The target, a DUF5069 domain-containing protein from Puniceicoccaceae bacterium 5H, offers a largely helical site where acidic and basic side chains mingle with aromatic ones. A binder must cover the greasy parts without stranding the charges. The structures and binding effects here are all computed, and none is an experimental finding.

Target sequence: MAYPTSPYITTGGLVYFARMISKIQLFATGELPPEYHANRGVRGDGVLCDYLDVDYAQLEQTVLDRELDAEQALAWCYEQRGGPLSQPRIKVWNDFISKRGWNDDRAPSLLEEIRASGFEGRGIQTVFEYMAHDEGHEIPERA

Starting design, a 64-residue minibinder: MTSEEIKSMSSRELYNEIKKLIPFLTEPKQRNFRKRLKEANGKHDDQINILEDIVLVMNSSDYQ

Backbone model:
């Protein structure tokens, strides 16, 4: 079993995308922990694919058939959508998703996950931070 | 599985289901739930809470 790429890792400046590609690759090799299987292509993956105007199933198939890495997969997404995301749109995605769970409608359920997992008292405020504690990723310092 | 289904299980059924699911969790969660299972020492109410929490964390992985 292997944990996916950190959600903080960027591809072309875009957070989370490399993690989505990592989950595709790990699932195909049987290395993705079962806890993660039901969320493939939905939730965060689904919102990102919608933001990029690409179909997740087509992206997944292309990544596996052509053995694309994250950079190559993003380039394919940009070809499918007719061009890259602008810098402002990248910033909107990054700021939204990296703060998910802080002062928003996801906060109550994140709090339940923190309690149930035994992660109280660690100062976790976002889903990204929760994943970092759960998987052992570095958390970037707040600017 | 629903909270009602979990609450209807025997202590033996609860223990077996918890042991079955723990290996599929992340390592920090496995350590946490193995510790809780040991501390429960076969107590039915504690085992209910453990399994409910396992189901919660497995269903709440929105961005994982």
């Amino acid at each position: 079993m292997a944990y996916p790429t950190s959600p903080y890792i960027t591809t072309g400046g875009l957070v989370y995308f490399a993690r989505m590609i990592s989950k595709i690759q790990l699932f195909a090799t049987g290395e993705l922990p079962p806890e993660y299987h039901a969320n493939r292509g939905v939730r965060g993956d689904g919102v990102l694919c919608d933001y990029l105007d690409v179909d997740y199933a087509q992206l997944e198939q292309t990544v596996l058939d052509r053995e694309l890495d994250a950079e190559q997969a993003l380039a394919w997404c940009y070809e499918q959508r007719g061009g890259p995301l602008s810098q402002p749109r990248i910033k909107v995605w990054n700021d939204f998703i990296s703060k998910r769970g802080w002062n928003d409608d996801r906060a109550p359920s994140l709090l339940e996950e923190i309690r149930a997992s035994g992660f109280e008292g660690r100062g976790i405020q976002t889903v990204f931070e929760y994943m970092a504690h759960d998987e052992g990723h570095e958390i970037p310092e707040r600017a | 599985m629903t909270s009602e289904e979990i609450k209807s299980m025997s202590s033996r059924e609860l223990y077996n289901e918890i042991k079955k699911l723990i290996p599929f969790l992340t390592e920090p969660k496995q350590r946490n739930f193995r510790k809780r299972l040991k501390e429960a020492n076969g107590k039915h109410d504690d085992q209910i809470n453990i399994l409910e929490d396992i189901v919660l964390v497995m269903n709440s992985s929105d961005y994982q």

Every change is made to the binder and judged against the running best, initially the starting design.

## Round 1

Problem: What follows from K29→I in helix 3 plus D62→W in the tail?

Solution: The design scores far below the running best. Binder K29 had salt bridges to target E35 and D134, and binder D62 to target R106. With both charges removed, no reliable pose emerges, and the changes cannot be judged separately.

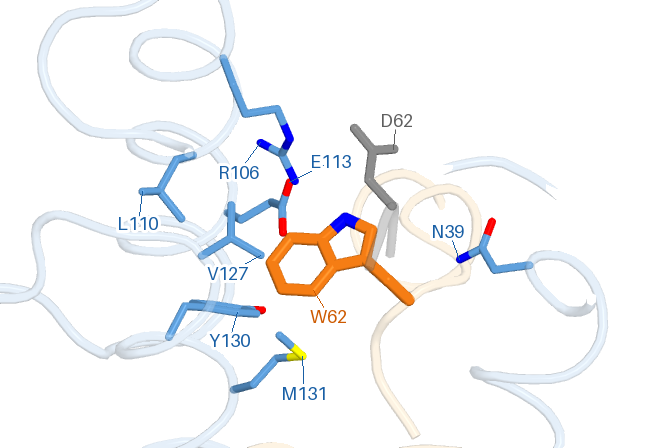
D62→W on the earlier pose near target N39, R106 and E113, with the old side chain gray, the new orange and target residues blue. Each close-up shows one of several predicted models, with close polar atoms joined by dashes; the text goes by what most predictions agree on, which may be fewer bonds.

## Round 2

Problem: What does K29→G do alone?

Solution: It is predicted to weaken binding greatly, leaving the placement uncertain. Glycine surrenders lysine's salt bridges and its packing against target S117, and may also loosen helix 3.

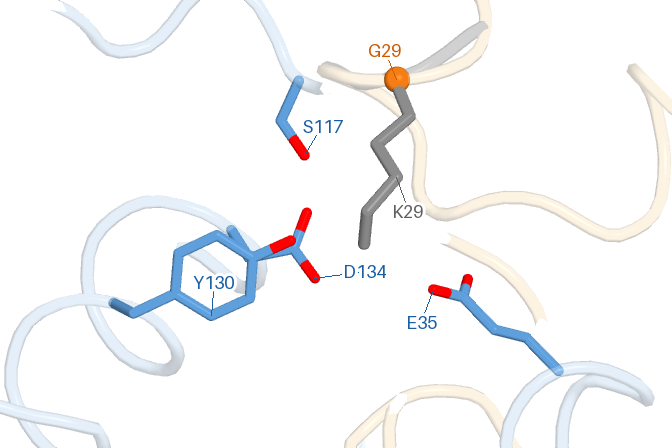
K29→G on the earlier pose, near target E35, S117 and D134.

## Round 3

Problem: How does L56→A in helix 4 fare?

Solution: It comes out far behind in the prediction. Leucine rests against target E112 and E113, whereas alanine makes no lasting contact. Binder N32 and R36 also lose hydrogen bonds to the target's A116 backbone, suggesting that bulk here steadies neighbouring contacts.

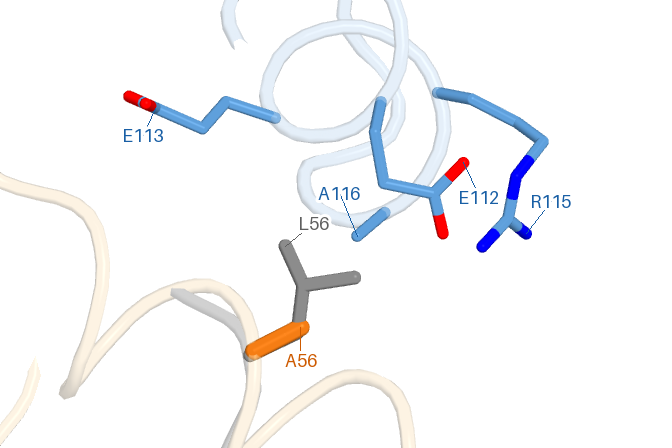
L56→A near target E112, E113 and A116.

## Round 4

Problem: What happens when K29→I accompanies Q64→H at the C-terminus?

Solution: The pair is predicted to bind far worse, with no dependable pose. Binder Q64 had lain against target Y36 and M131, its backbone bonding to R19 and K23. Losing lysine could explain the result, so histidine's effect remains unknown.

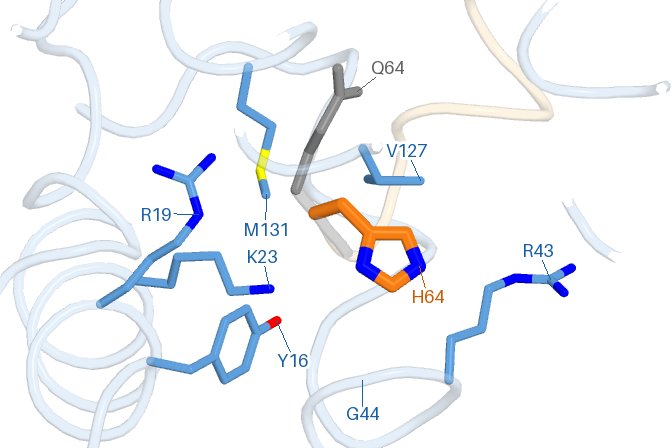
Q64→H on the earlier pose, near target R19, K23 and M131.

## Round 5

Problem: What comes of D53→V in helix 4 with S61→N in the tail?

Solution: Predicted binding is much weaker. Valine gives up the salt bridge to target R115 and only grazes A116. Asparagine brushes target A38, losing serine's backbone hydrogen bond to N39. New contacts from binder F24 and L25 to target E35 apparently cannot compensate, and either change could be responsible.

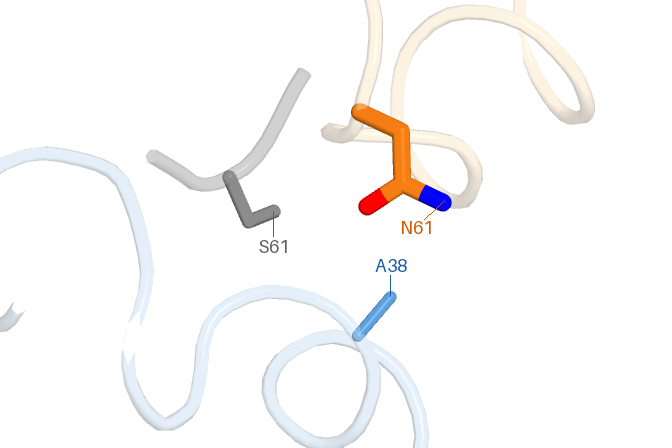
S61→N near target A38, with the old binder laid onto the new pose.

## Round 6

Problem: How do V57→L and N59→F, both in helix 4, compare?

Solution: They score about level with the running best and are not kept. Leucine adds target E113 to valine's contact with A116, while phenylalanine, like asparagine, finds no stable partner. Binder N32 loses contacts with target A116 and S117, perhaps offsetting the gain.

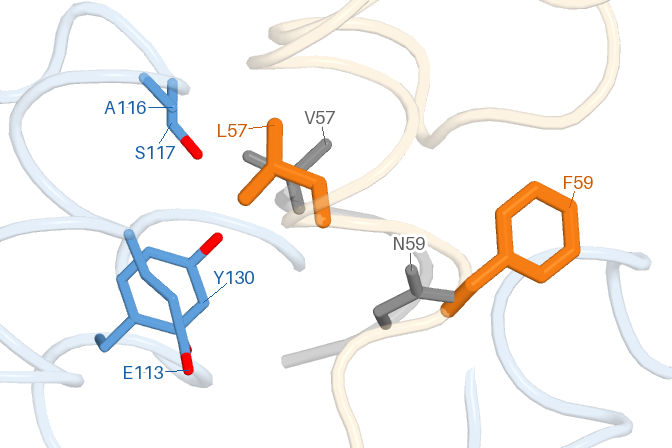
V57→L and N59→F, with target E113, A116 and S117.

## Round 7

Problem: What results from K29→L with L56→Q?

Solution: The design is predicted to bind far more weakly, and its pose is unresolved. Leucine cannot pair with target E35 and D134, while glutamine puts a polar group where leucine packed against E112 and E113. Their separate costs are unknown.

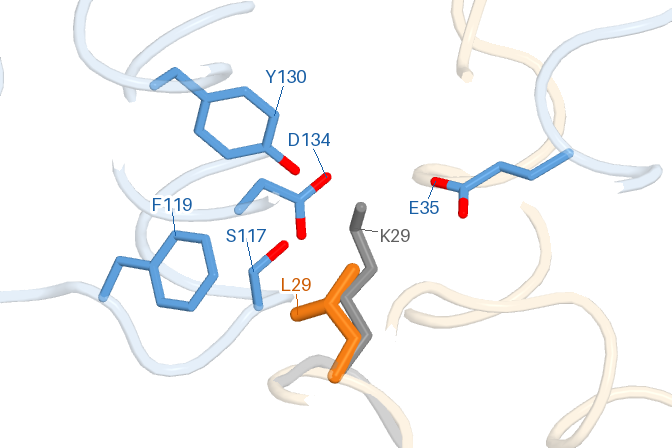
K29→L on the earlier pose, near target E35, F119 and D134.

## Round 8

Problem: What is the effect of N32→H in helix 3?

Solution: It scores above the running best and takes its place. Asparagine hydrogen-bonded to the backbone of target A116 and S117. Histidine keeps the A116 bond and extends its packing from S117 to G118. The flat ring plausibly suits this exposed backbone, although the S117 bond goes, as does binder Q64's bond to target K23.

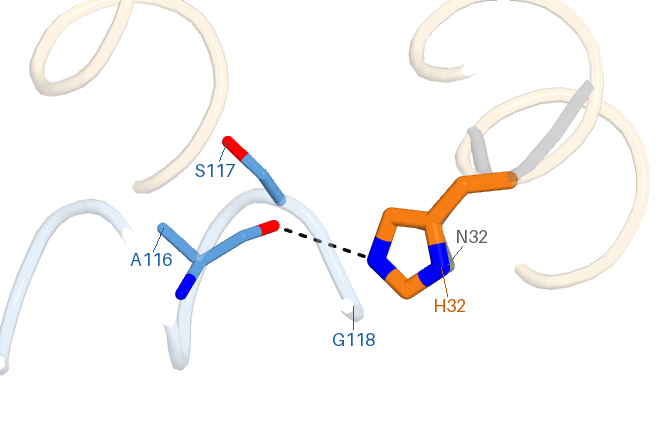
N32→H beside target A116, S117 and G118.

## Round 9

Problem: With H32 in place, how does K29→V fare?

Solution: It falls far behind in the prediction, with no trustworthy pose. In the running best, lysine hydrogen-bonds to target Y130 as well as pairing with E35 and D134. Short, nonpolar valine can do neither.

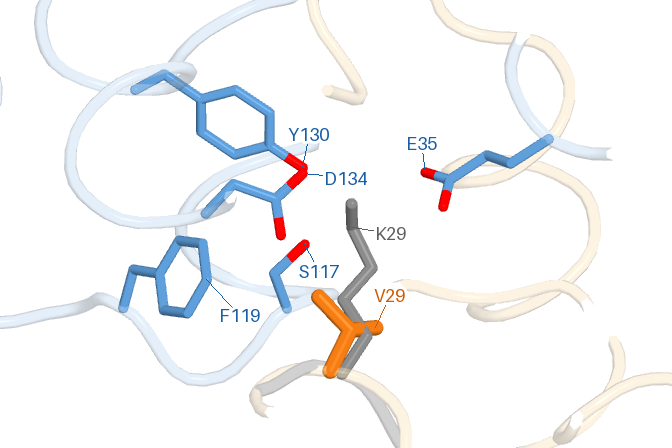
K29→V on the earlier pose, near target E35, Y130 and D134.

## Round 10

Problem: And what about K29→Q?

Solution: This is also predicted to bind much worse, without a settled pose. Glutamine is fairly long and donates hydrogen bonds, but is neutral. The likely inference is that target E35 and D134 need a positive partner.

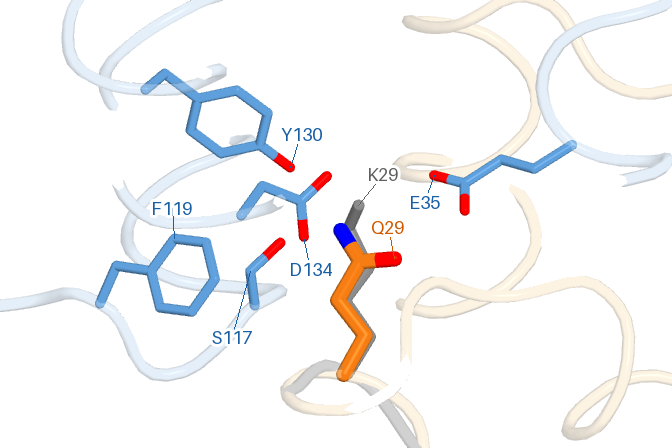
K29→Q on the earlier pose, near target E35, Y130 and D134.

## Round 11

Problem: What does Q64→D do at the binder's tip?

Solution: Predicted binding is essentially unchanged, and glutamine stays. In this running best it only skims target Y16. Aspartate lies against target R43 and bonds through its backbone to R100, while binder Y63 leaves target M131. The tip seems able to trade partners.

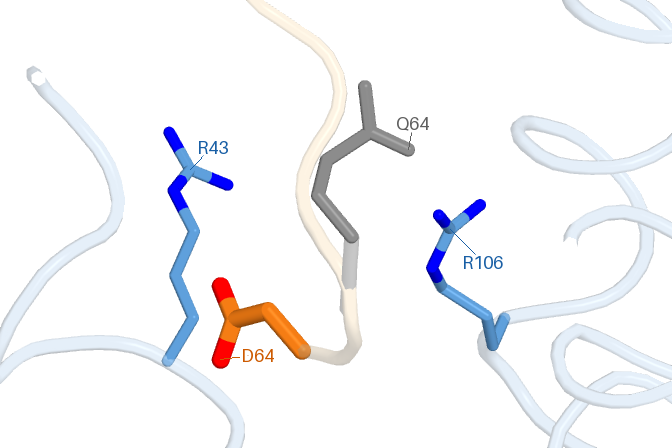
Q64→D near target R43 and R106, with the old binder laid onto the new pose.

## Round 12

Problem: How do E27→Y and F33→I in helix 3 perform?

Solution: They score below the running best. Position 27 keeps its backbone bond to target Y3, and position 33 remains marginal at A116. The binder's tail gains hydrogen bonds, but H32 and R36 lose theirs to target A116. Helix 3 may have shifted, through either change.

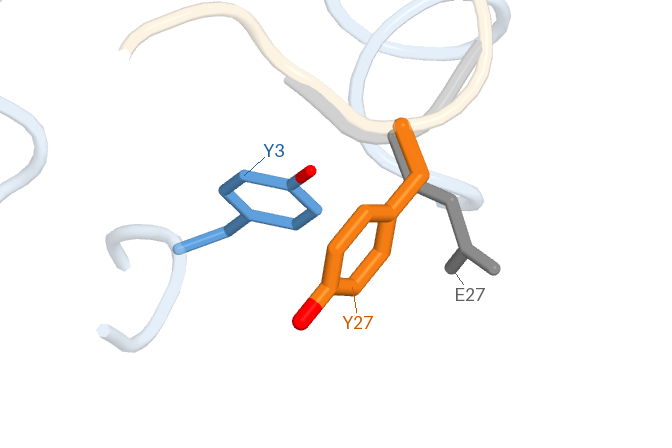
E27→Y beside target Y3.

## Round 13

Problem: What follows from K29→S with Y63→H in the tail?

Solution: The pair is predicted to weaken binding sharply, and no convincing pose remains. Serine lacks lysine's reach and charge, while histidine shrinks the ring that covered target G44, V127 and M131. Lysine's loss may be explanation enough.

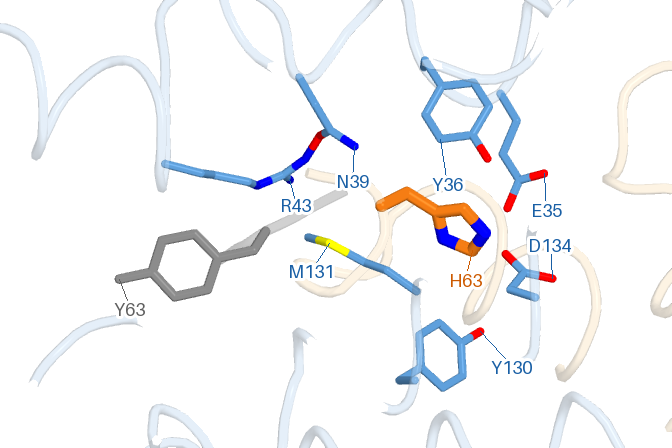
Y63→H on the earlier pose, near target Y36, R43 and M131.

## Round 14

Problem: What does T26→I do in the loop before helix 3?

Solution: It scores far below the running best. Isoleucine still touches target Y3, Y36 and D134 and adds P33, but lacks the hydroxyl that bonded to D134. Binder E27, P28 and K29 lose contacts too, so threonine probably helps seat the helix.

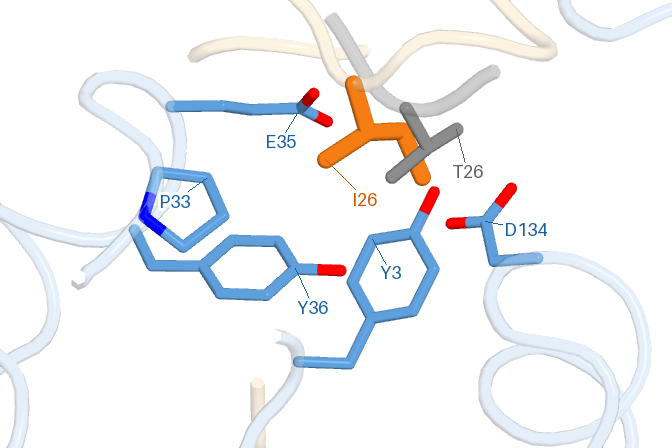
T26→I among target Y3, P33, Y36 and D134.

## Round 15

Problem: How does P28→L, early in helix 3, compare?

Solution: It is predicted to bind more tightly and becomes the running best. Leucine retains proline's contacts with target F119 and D134 and also reaches H133. A longer hydrocarbon presumably covers these rings more fully.

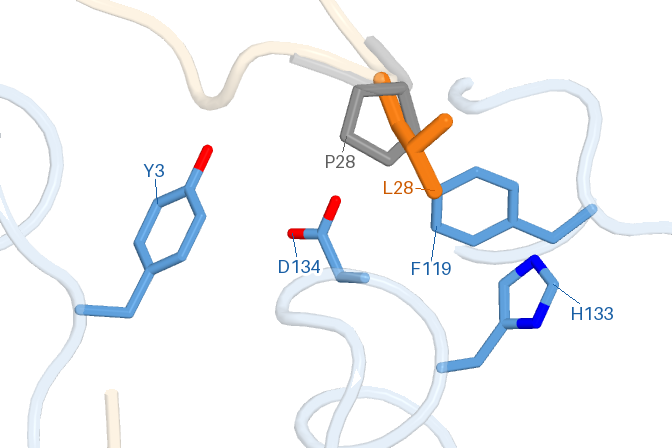
P28→L beside target F119, H133 and D134.

## Round 16

Problem: What comes of F24→M in helix 2 with L56→F?

Solution: The pair comes out ahead in the prediction and is kept. Methionine preserves packing on target P34 and the backbone bond to E35, and phenylalanine still rests on E112 and E113. Binder S61 gains a hydrogen bond to target E35, but K29 loses its bond to Y130, and binder R36 and D53 approach like charges. These contacts do not clearly explain the gain, and neither change can claim it alone.

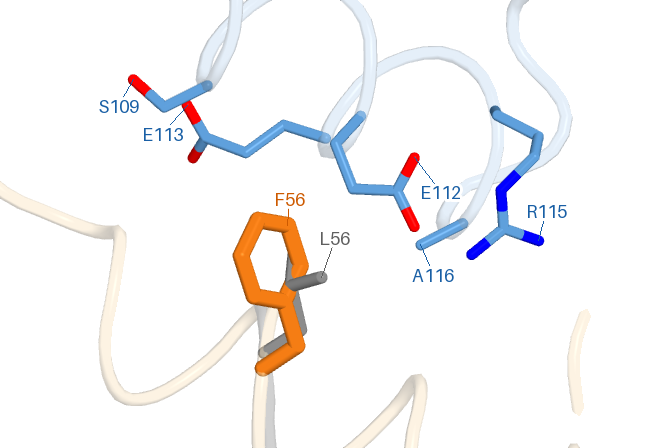
L56→F beside target E112, E113 and A116.

## What the target wants

The best design carries F24→M, P28→L, N32→H and L56→F. It scores far above the start, with a confidently predicted interface.

Final sequence: MTSEEIKSMSSRELYNEIKKLIPMLTELKQRHFRKRLKEANGKHDDQINILEDIVFVMNSSDYQ

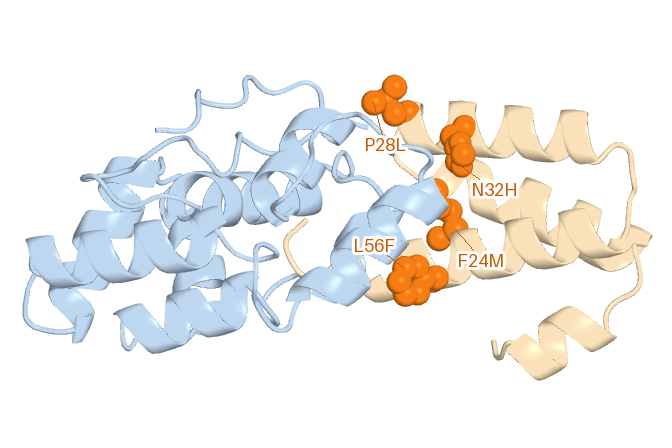
The final complex, target pale blue and binder pale orange, with changed side chains as orange spheres.

The predictions favor lysine at binder position 29, facing target E35 and D134, and threonine at 26, offering D134 a hydroxyl. Around these, they favor leucine at 28 against target F119 and H133, histidine at 32 along A116 to G118, and a large hydrophobic residue at 56 over E112 and E113. Binder M24 covers target P34, Y63 covers V127 and M131, and D53 and D62 pair with target R115 and R106, though these positions were never varied alone.

The predictions argue against neutral residues at 29, isoleucine at 26 and alanine at 56. Extra bulk appears useful where it extends packing while leaving the polar anchors intact.